Q: The target is the tRNA threonylcarbamoyladenosine biosynthesis protein TsaE from Candidatus Spechtbacteria.

Target sequence: MRYISLSVGETKKFAAELVKKNYPSKKGALVFGLVGELGAGKTHFAQGAAVALGIKRNITSPTFVLMKKYGISSGELKMMYHIDCYRLDSVRDILDLGWSKIILDRRNVVFVEWAEKIKSILPRDTILIFIKDLGGEKREITID

Starting nanobody, numbered sequentially: EVQLVESGGGLVQAGGSLRLSCVASGIISDDVLLAWYRQPPGNERDWVATIYEDYIDYADSVKGRFTVSRDNAKNTLYLQMNSLEPEDTATYYCWDYRDQIWGQGTLVTVSS

A: All structures and binding effects here are computed predictions, not measurements.

Q: What do the binder replacements Tyr55Arg and Tyr97Phe do together?

A: The design is far inferior to the starting baseline by the score. Originally, Tyr55 in CDR2 lies against target Arg92 and Leu95 and hydrogen-bonds to target Asp96, while Tyr97 in CDR3 touches target Ser100 and Ile103. The variant cannot be placed reliably, so its contacts are unknown.

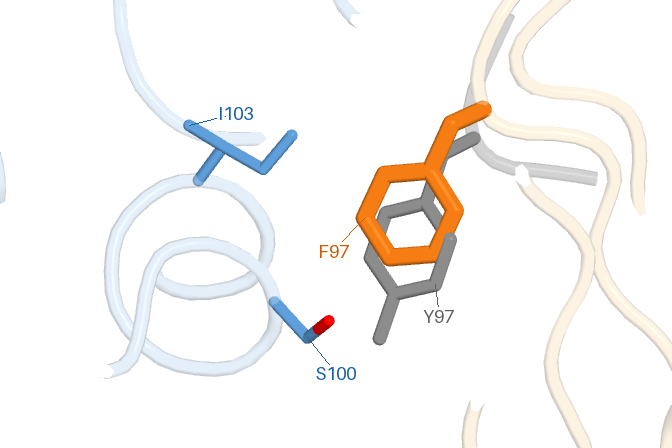
Tyr97Phe beside target Ser100 and Ile103, with the old side chain gray, the new one orange and target residues blue. In every panel, a dashed line is a polar contact in that particular model; the text counts only contacts that most of the models share.

Q: What about Tyr52Leu with Gln100Tyr?

A: Predicted binding is much weaker. In the baseline, Tyr52 in CDR2 covers target Val91, Leu95 and Ile121 and hydrogen-bonds to target Ser120, a bond leucine cannot make. Gln100 in CDR3 meets target Lys27 and Pro123. No dependable pose emerges, and neither replacement can be singled out.

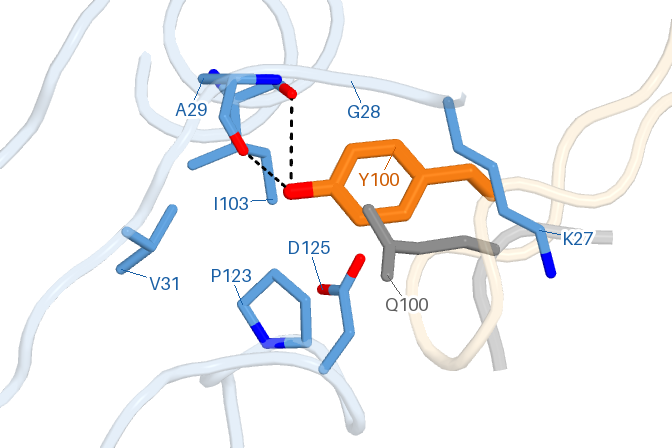
Gln100Tyr near target Lys27, Pro123 and Asp125.

Q: And Gln100Arg alone?

A: It is about level with the baseline and is not kept. Arginine retains target Lys27 and Pro123 and adds Gly28, hydrogen bonds to the target backbone at Ala29 and Ile103, and a salt bridge to target Asp125. The contacts do not explain why these additions bring no gain.

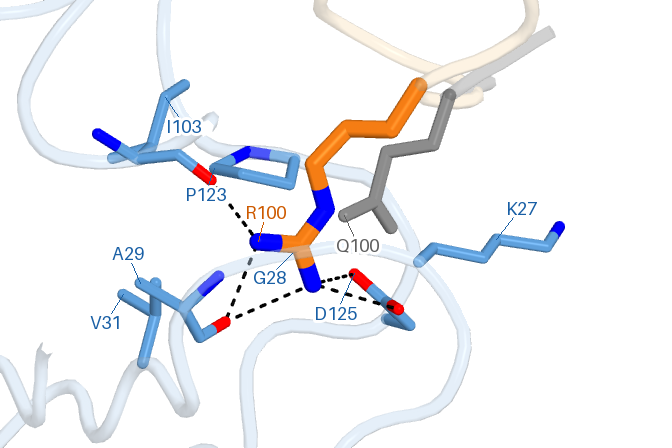
Gln100Arg with target Ala29, Ile103 and Asp125.

Q: How does Tyr55Gln with Gln100Ile fare?

A: It is far inferior by the score. The pair removes the aromatic ring beside target Arg92 and Leu95 and the polar amide near target Lys27. The resulting arrangement is too uncertain to reveal a cause.

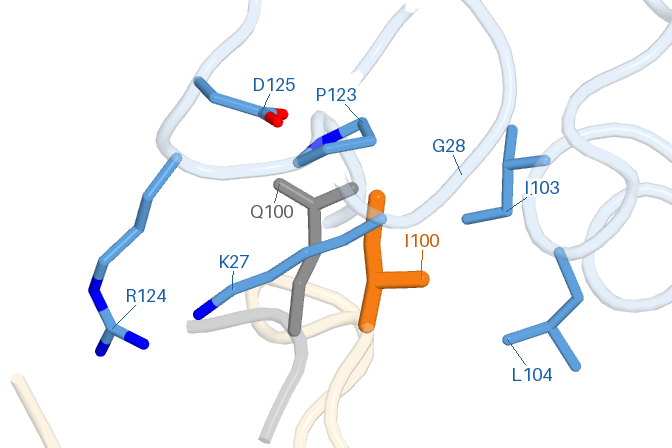
Gln100Ile amid target Lys27, Ile103 and Pro123.

Q: What happens with Tyr52Lys and Tyr55Trp?

A: This design is predicted to bind much more weakly. Lysine brings charge to a position facing the target's hydrophobic Val91, Leu95 and Ile121, and tryptophan adds bulk near target Arg92. Either might be disruptive, but there is no trustworthy pose to check.

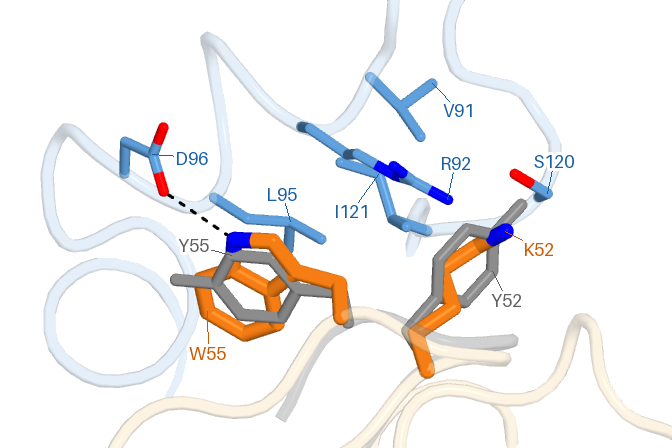
Tyr52Lys and Tyr55Trp with target Val91, Arg92, Leu95 and Ile121.

Q: And Leu33Tyr with Tyr55Pro?

A: By the score, it is far inferior. Leu33 in CDR1 normally rests on target Leu95 and Ile121. Tyrosine may crowd that spot, and proline cannot supply Tyr55's hydrogen bond to target Asp96, though the variant's placement is unresolved.

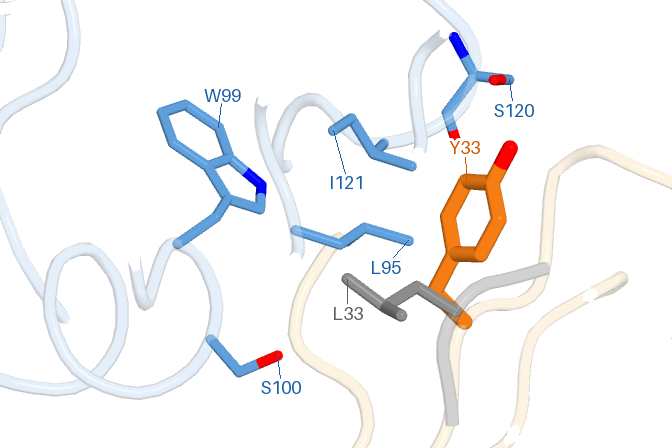
Leu33Tyr, laid onto the earlier design's pose, near target Leu95, Trp99 and Ile121.

Q: What does Arg98His do in CDR3?

A: Predicted binding is weaker. Histidine keeps the backbone-to-backbone hydrogen bond with target Arg124, packs against that residue and bonds to the backbone of target Leu122. It also removes a close pairing of positive charges, so the contacts leave the loss unexplained.

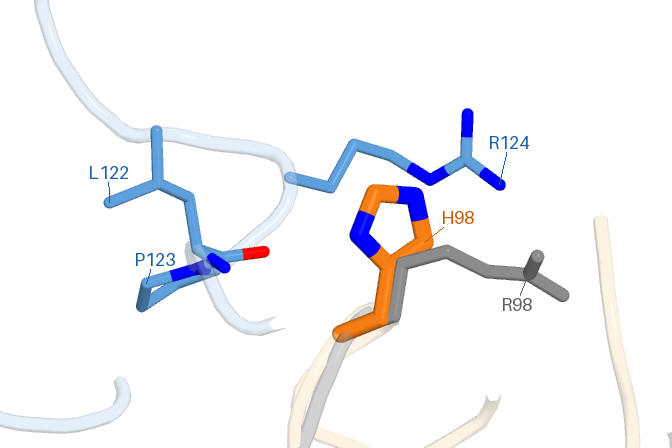
Arg98His beside target Leu122, Pro123 and Arg124.

Q: What if Tyr97Val accompanies Gln100Arg?

A: The design is superior by the score and becomes the baseline. Arg100 again reaches target Asp125 and the nearby backbone, while the smaller Val97 only grazes target Ile103, Ile121 and Pro123. Binder Tyr37 and Thr50 gain hydrogen bonds to target Ser100, and Tyr55 to the backbone of target Leu95, although binder Trp95 leaves target Leu104. Since Gln100Arg alone is neutral, valine appears to matter, perhaps by letting the binder settle differently.

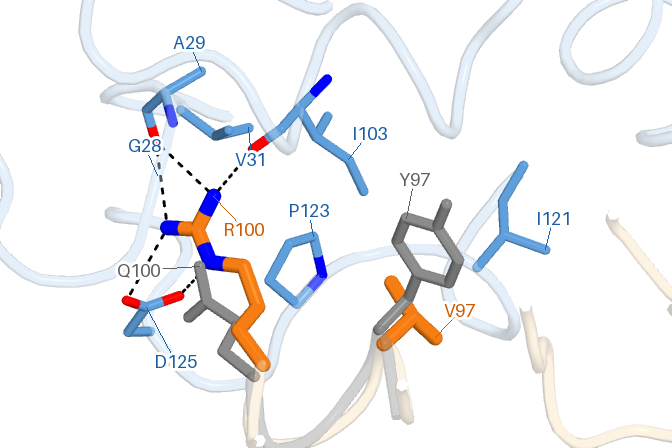
Tyr97Val and Gln100Arg with target Ile103, Ile121, Pro123 and Asp125.

Q: How about Trp95Leu in CDR3?

A: It is predicted to bind more tightly and is carried forward. Where tryptophan touches target Ile103, leucine meets target Leu104. Binder Val97 gains contact with target Ser100, and Arg98 bonds to the target backbone at Lys119 and Ser120, though binder Tyr37 loses its hydrogen bond. A smaller hydrophobic residue seems to fit this target helix better.

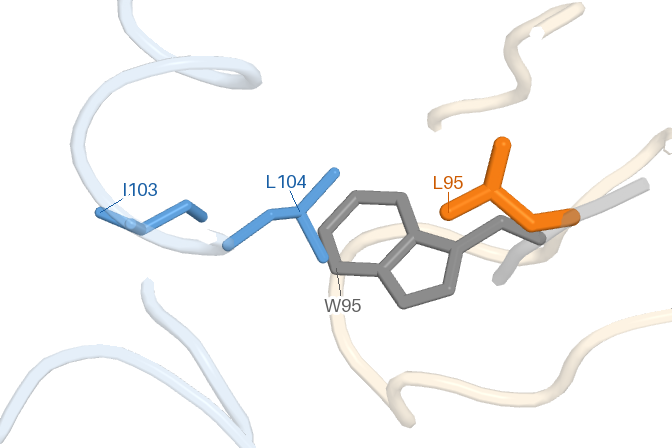
Trp95Leu beside target Ile103 and Leu104.

Q: What does Tyr55Gln do by itself?

A: The design is inferior to the baseline by the score. Glutamine preserves the contacts with target Arg92, Leu95 and Asp96, except for the hydrogen bond to the Leu95 backbone. That bond, or tyrosine's broader surface, may account for the difference.

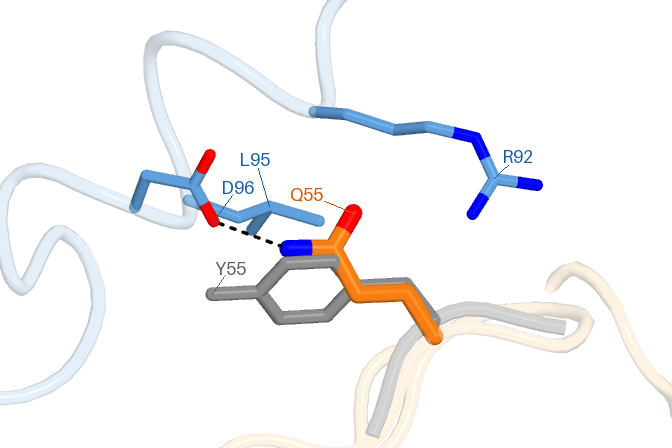
Tyr55Gln with target Arg92, Leu95 and Asp96.

Q: And Arg98Glu with Asp99Tyr?

A: Much weaker binding is predicted. Arg98 runs along the target loop from Lys119 to Arg124, whereas glutamate keeps only the backbone bond to Arg124. Tyr99 trades a salt bridge with that arginine for packing and a hydrogen bond. The lost contacts plausibly outweigh any relief of charge repulsion.

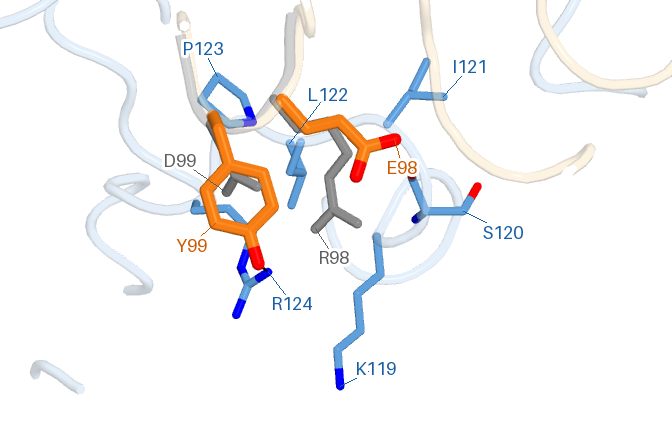
Arg98Glu and Asp99Tyr along target Lys119 to Arg124.

Q: What comes of Leu95Ile with Asp99Gly?

A: The pair is superior by the score, and both join the baseline. Isoleucine stays against target Leu104. Glycine gives up the salt bridge to target Arg124, but binder Asp96 takes it over, while Arg98 loses its bond to target Ser120. Glycine's flexibility may permit this rearrangement, although neither replacement is tested alone.

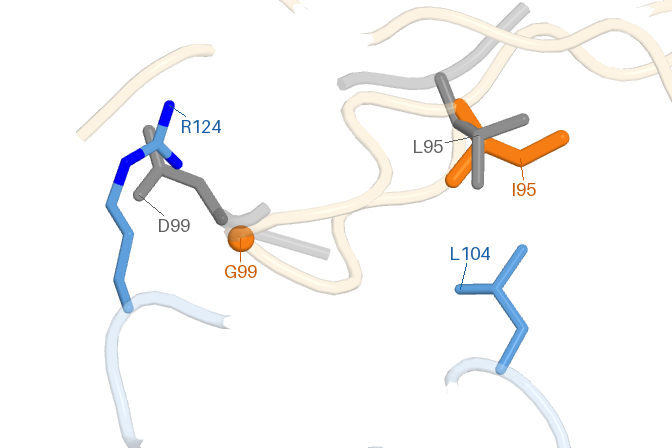
Leu95Ile and Asp99Gly with target Leu104 and Arg124.

Q: What about Tyr52Pro with Gly99Ser?

A: It is predicted to bind far more weakly. Of tyrosine's target partners, proline retains only Leu95. Serine hydrogen-bonds to target Arg124, but binder Asp96 loses its salt bridge there, and Arg100 its bond to target Ile103. New contacts from binder Asp30, Asp31 and Arg98 apparently do not compensate.

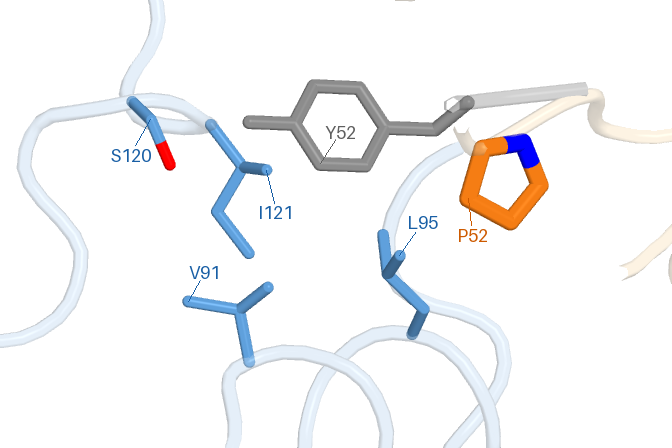
Tyr52Pro beside target Val91, Leu95, Ser120 and Ile121.

Q: How does Arg100His compare?

A: The score is essentially unchanged, and arginine stays. Histidine still lies against target Lys27, Gly28 and Pro123, and a hydrogen bond replaces the salt bridge to target Asp125. Arginine's bonds to the target backbone disappear, suggesting that they add little overall.

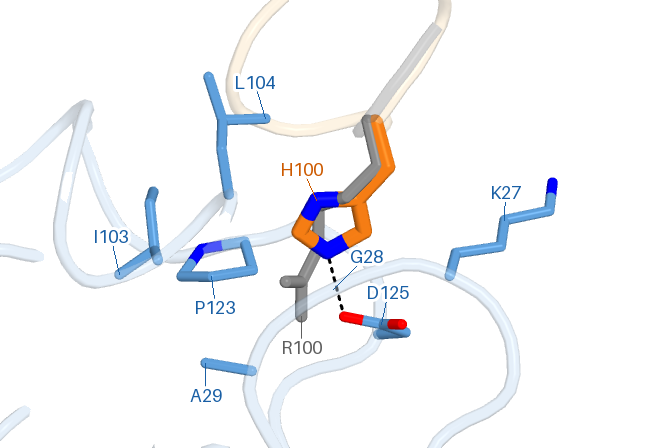
Arg100His with target Lys27, Gly28, Pro123 and Asp125.

Q: And Asp96Leu with Arg98Asp?

A: That design is far inferior by the score. Leucine forfeits the salt bridge to target Arg124 and finds no lasting partner. Asp98 keeps only the backbone bond to Arg124, and binder Leu33 leaves target Ile121. Losing hold of this loop probably outweighs gains such as a salt bridge between binder Glu44 and target Arg107.

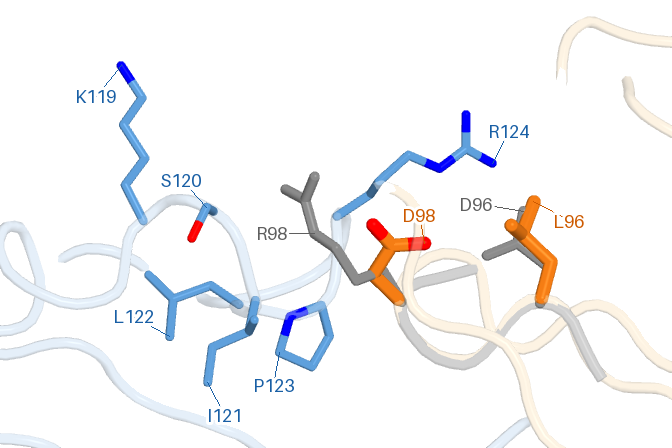
Asp96Leu and Arg98Asp along target Lys119 to Arg124.

Q: What do Val97Leu and Arg98His give?

A: They give weaker predicted binding. Leucine touches the same target residues as valine: Ser100, Ile103 and Leu104. Histidine covers less of the target loop and loses the bond to its Lys119 backbone. Arg98His is the likelier cause, since it is also unfavorable alone in the starting design.

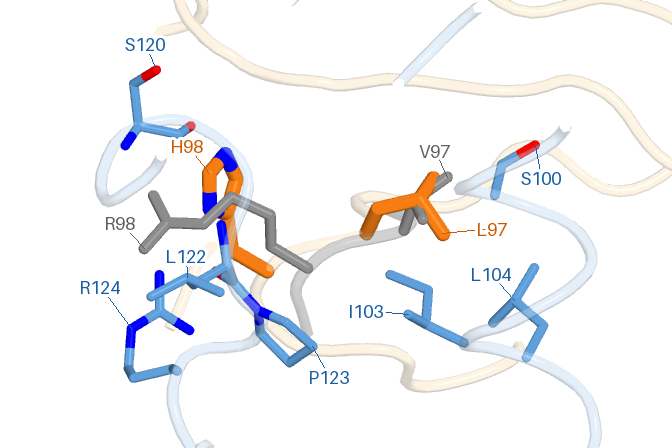
Val97Leu and Arg98His with target Ser100, Ile103, Leu104 and Arg124.

Q: What about Asp96Trp?

A: Predicted binding is about the same, so the baseline stands. Tryptophan lies against target Arg124 in place of the salt bridge, and binder Arg98 loses its bond to target Lys119. Aromatic rings can interact favorably with arginine, which may offset those losses.

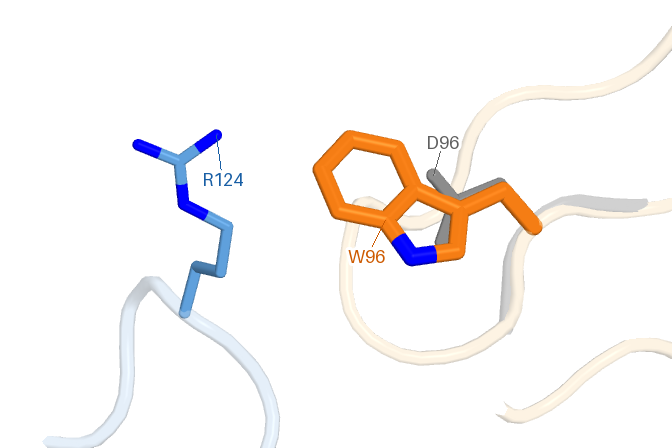
Asp96Trp beside target Arg124.

Q: And Tyr52Ser with Val97Arg?

A: The result is far inferior by the score. Serine removes the ring covering target Val91, Leu95 and Ile121, while arginine puts bulk and charge where valine meets target Ile103 and Leu104. Both could spoil hydrophobic packing, but no reliable binding arrangement is predicted.

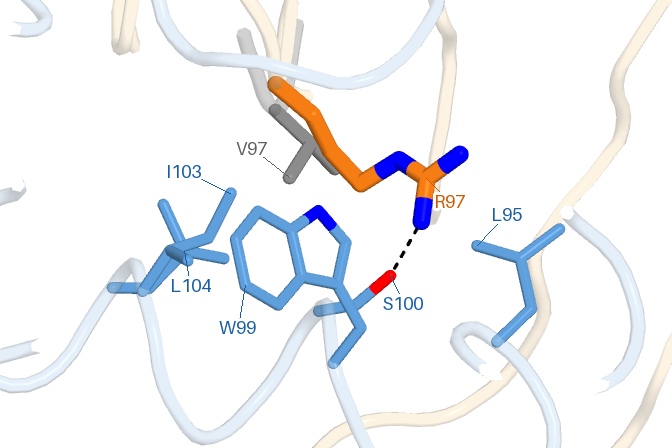
Val97Arg near target Ser100, Ile103 and Leu104.

Q: Which design is best overall?

A: The one carrying Trp95Ile, Tyr97Val, Asp99Gly and Gln100Arg. It is far superior to the start by the score, and its interface is predicted with confidence.

Final sequence: EVQLVESGGGLVQAGGSLRLSCVASGIISDDVLLAWYRQPPGNERDWVATIYEDYIDYADSVKGRFTVSRDNAKNTLYLQMNSLEPEDTATYYCIDVRGRIWGQGTLVTVSS

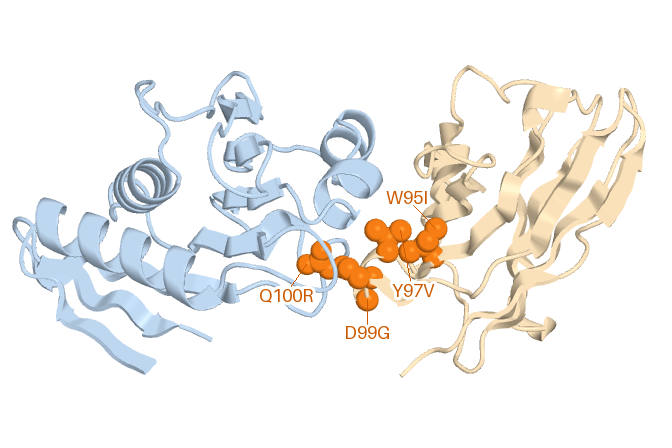
The whole final complex, with the target pale blue, the binder pale orange and side chains differing from the start as orange spheres.

Q: What does this target want from a binder?

A: The predictions favor hydrophobic cover for target Val91, Leu95 and Ile121, supplied by binder Leu33, Tyr52 and Tyr55, with the tyrosines also hydrogen-bonding to target Ser120 and Asp96. Against target Ile103 and Leu104, they favor compact aliphatic side chains at binder positions 95 and 97 over the original aromatics.

Along the target loop from Lys119 to Arg124, they favor binder Arg98 despite the nearby like charge. Gly99 does well alongside Ile95, with binder Asp96 pairing with target Arg124. There is some latitude: binder position 96 also accepts tryptophan, and position 100 takes arginine or histidine facing target Asp125.

The predictions argue against histidine at binder position 98 and glutamine at 55. Acidic residues at 98 and replacements of Tyr52 also look worth avoiding, though that evidence comes only from paired replacements.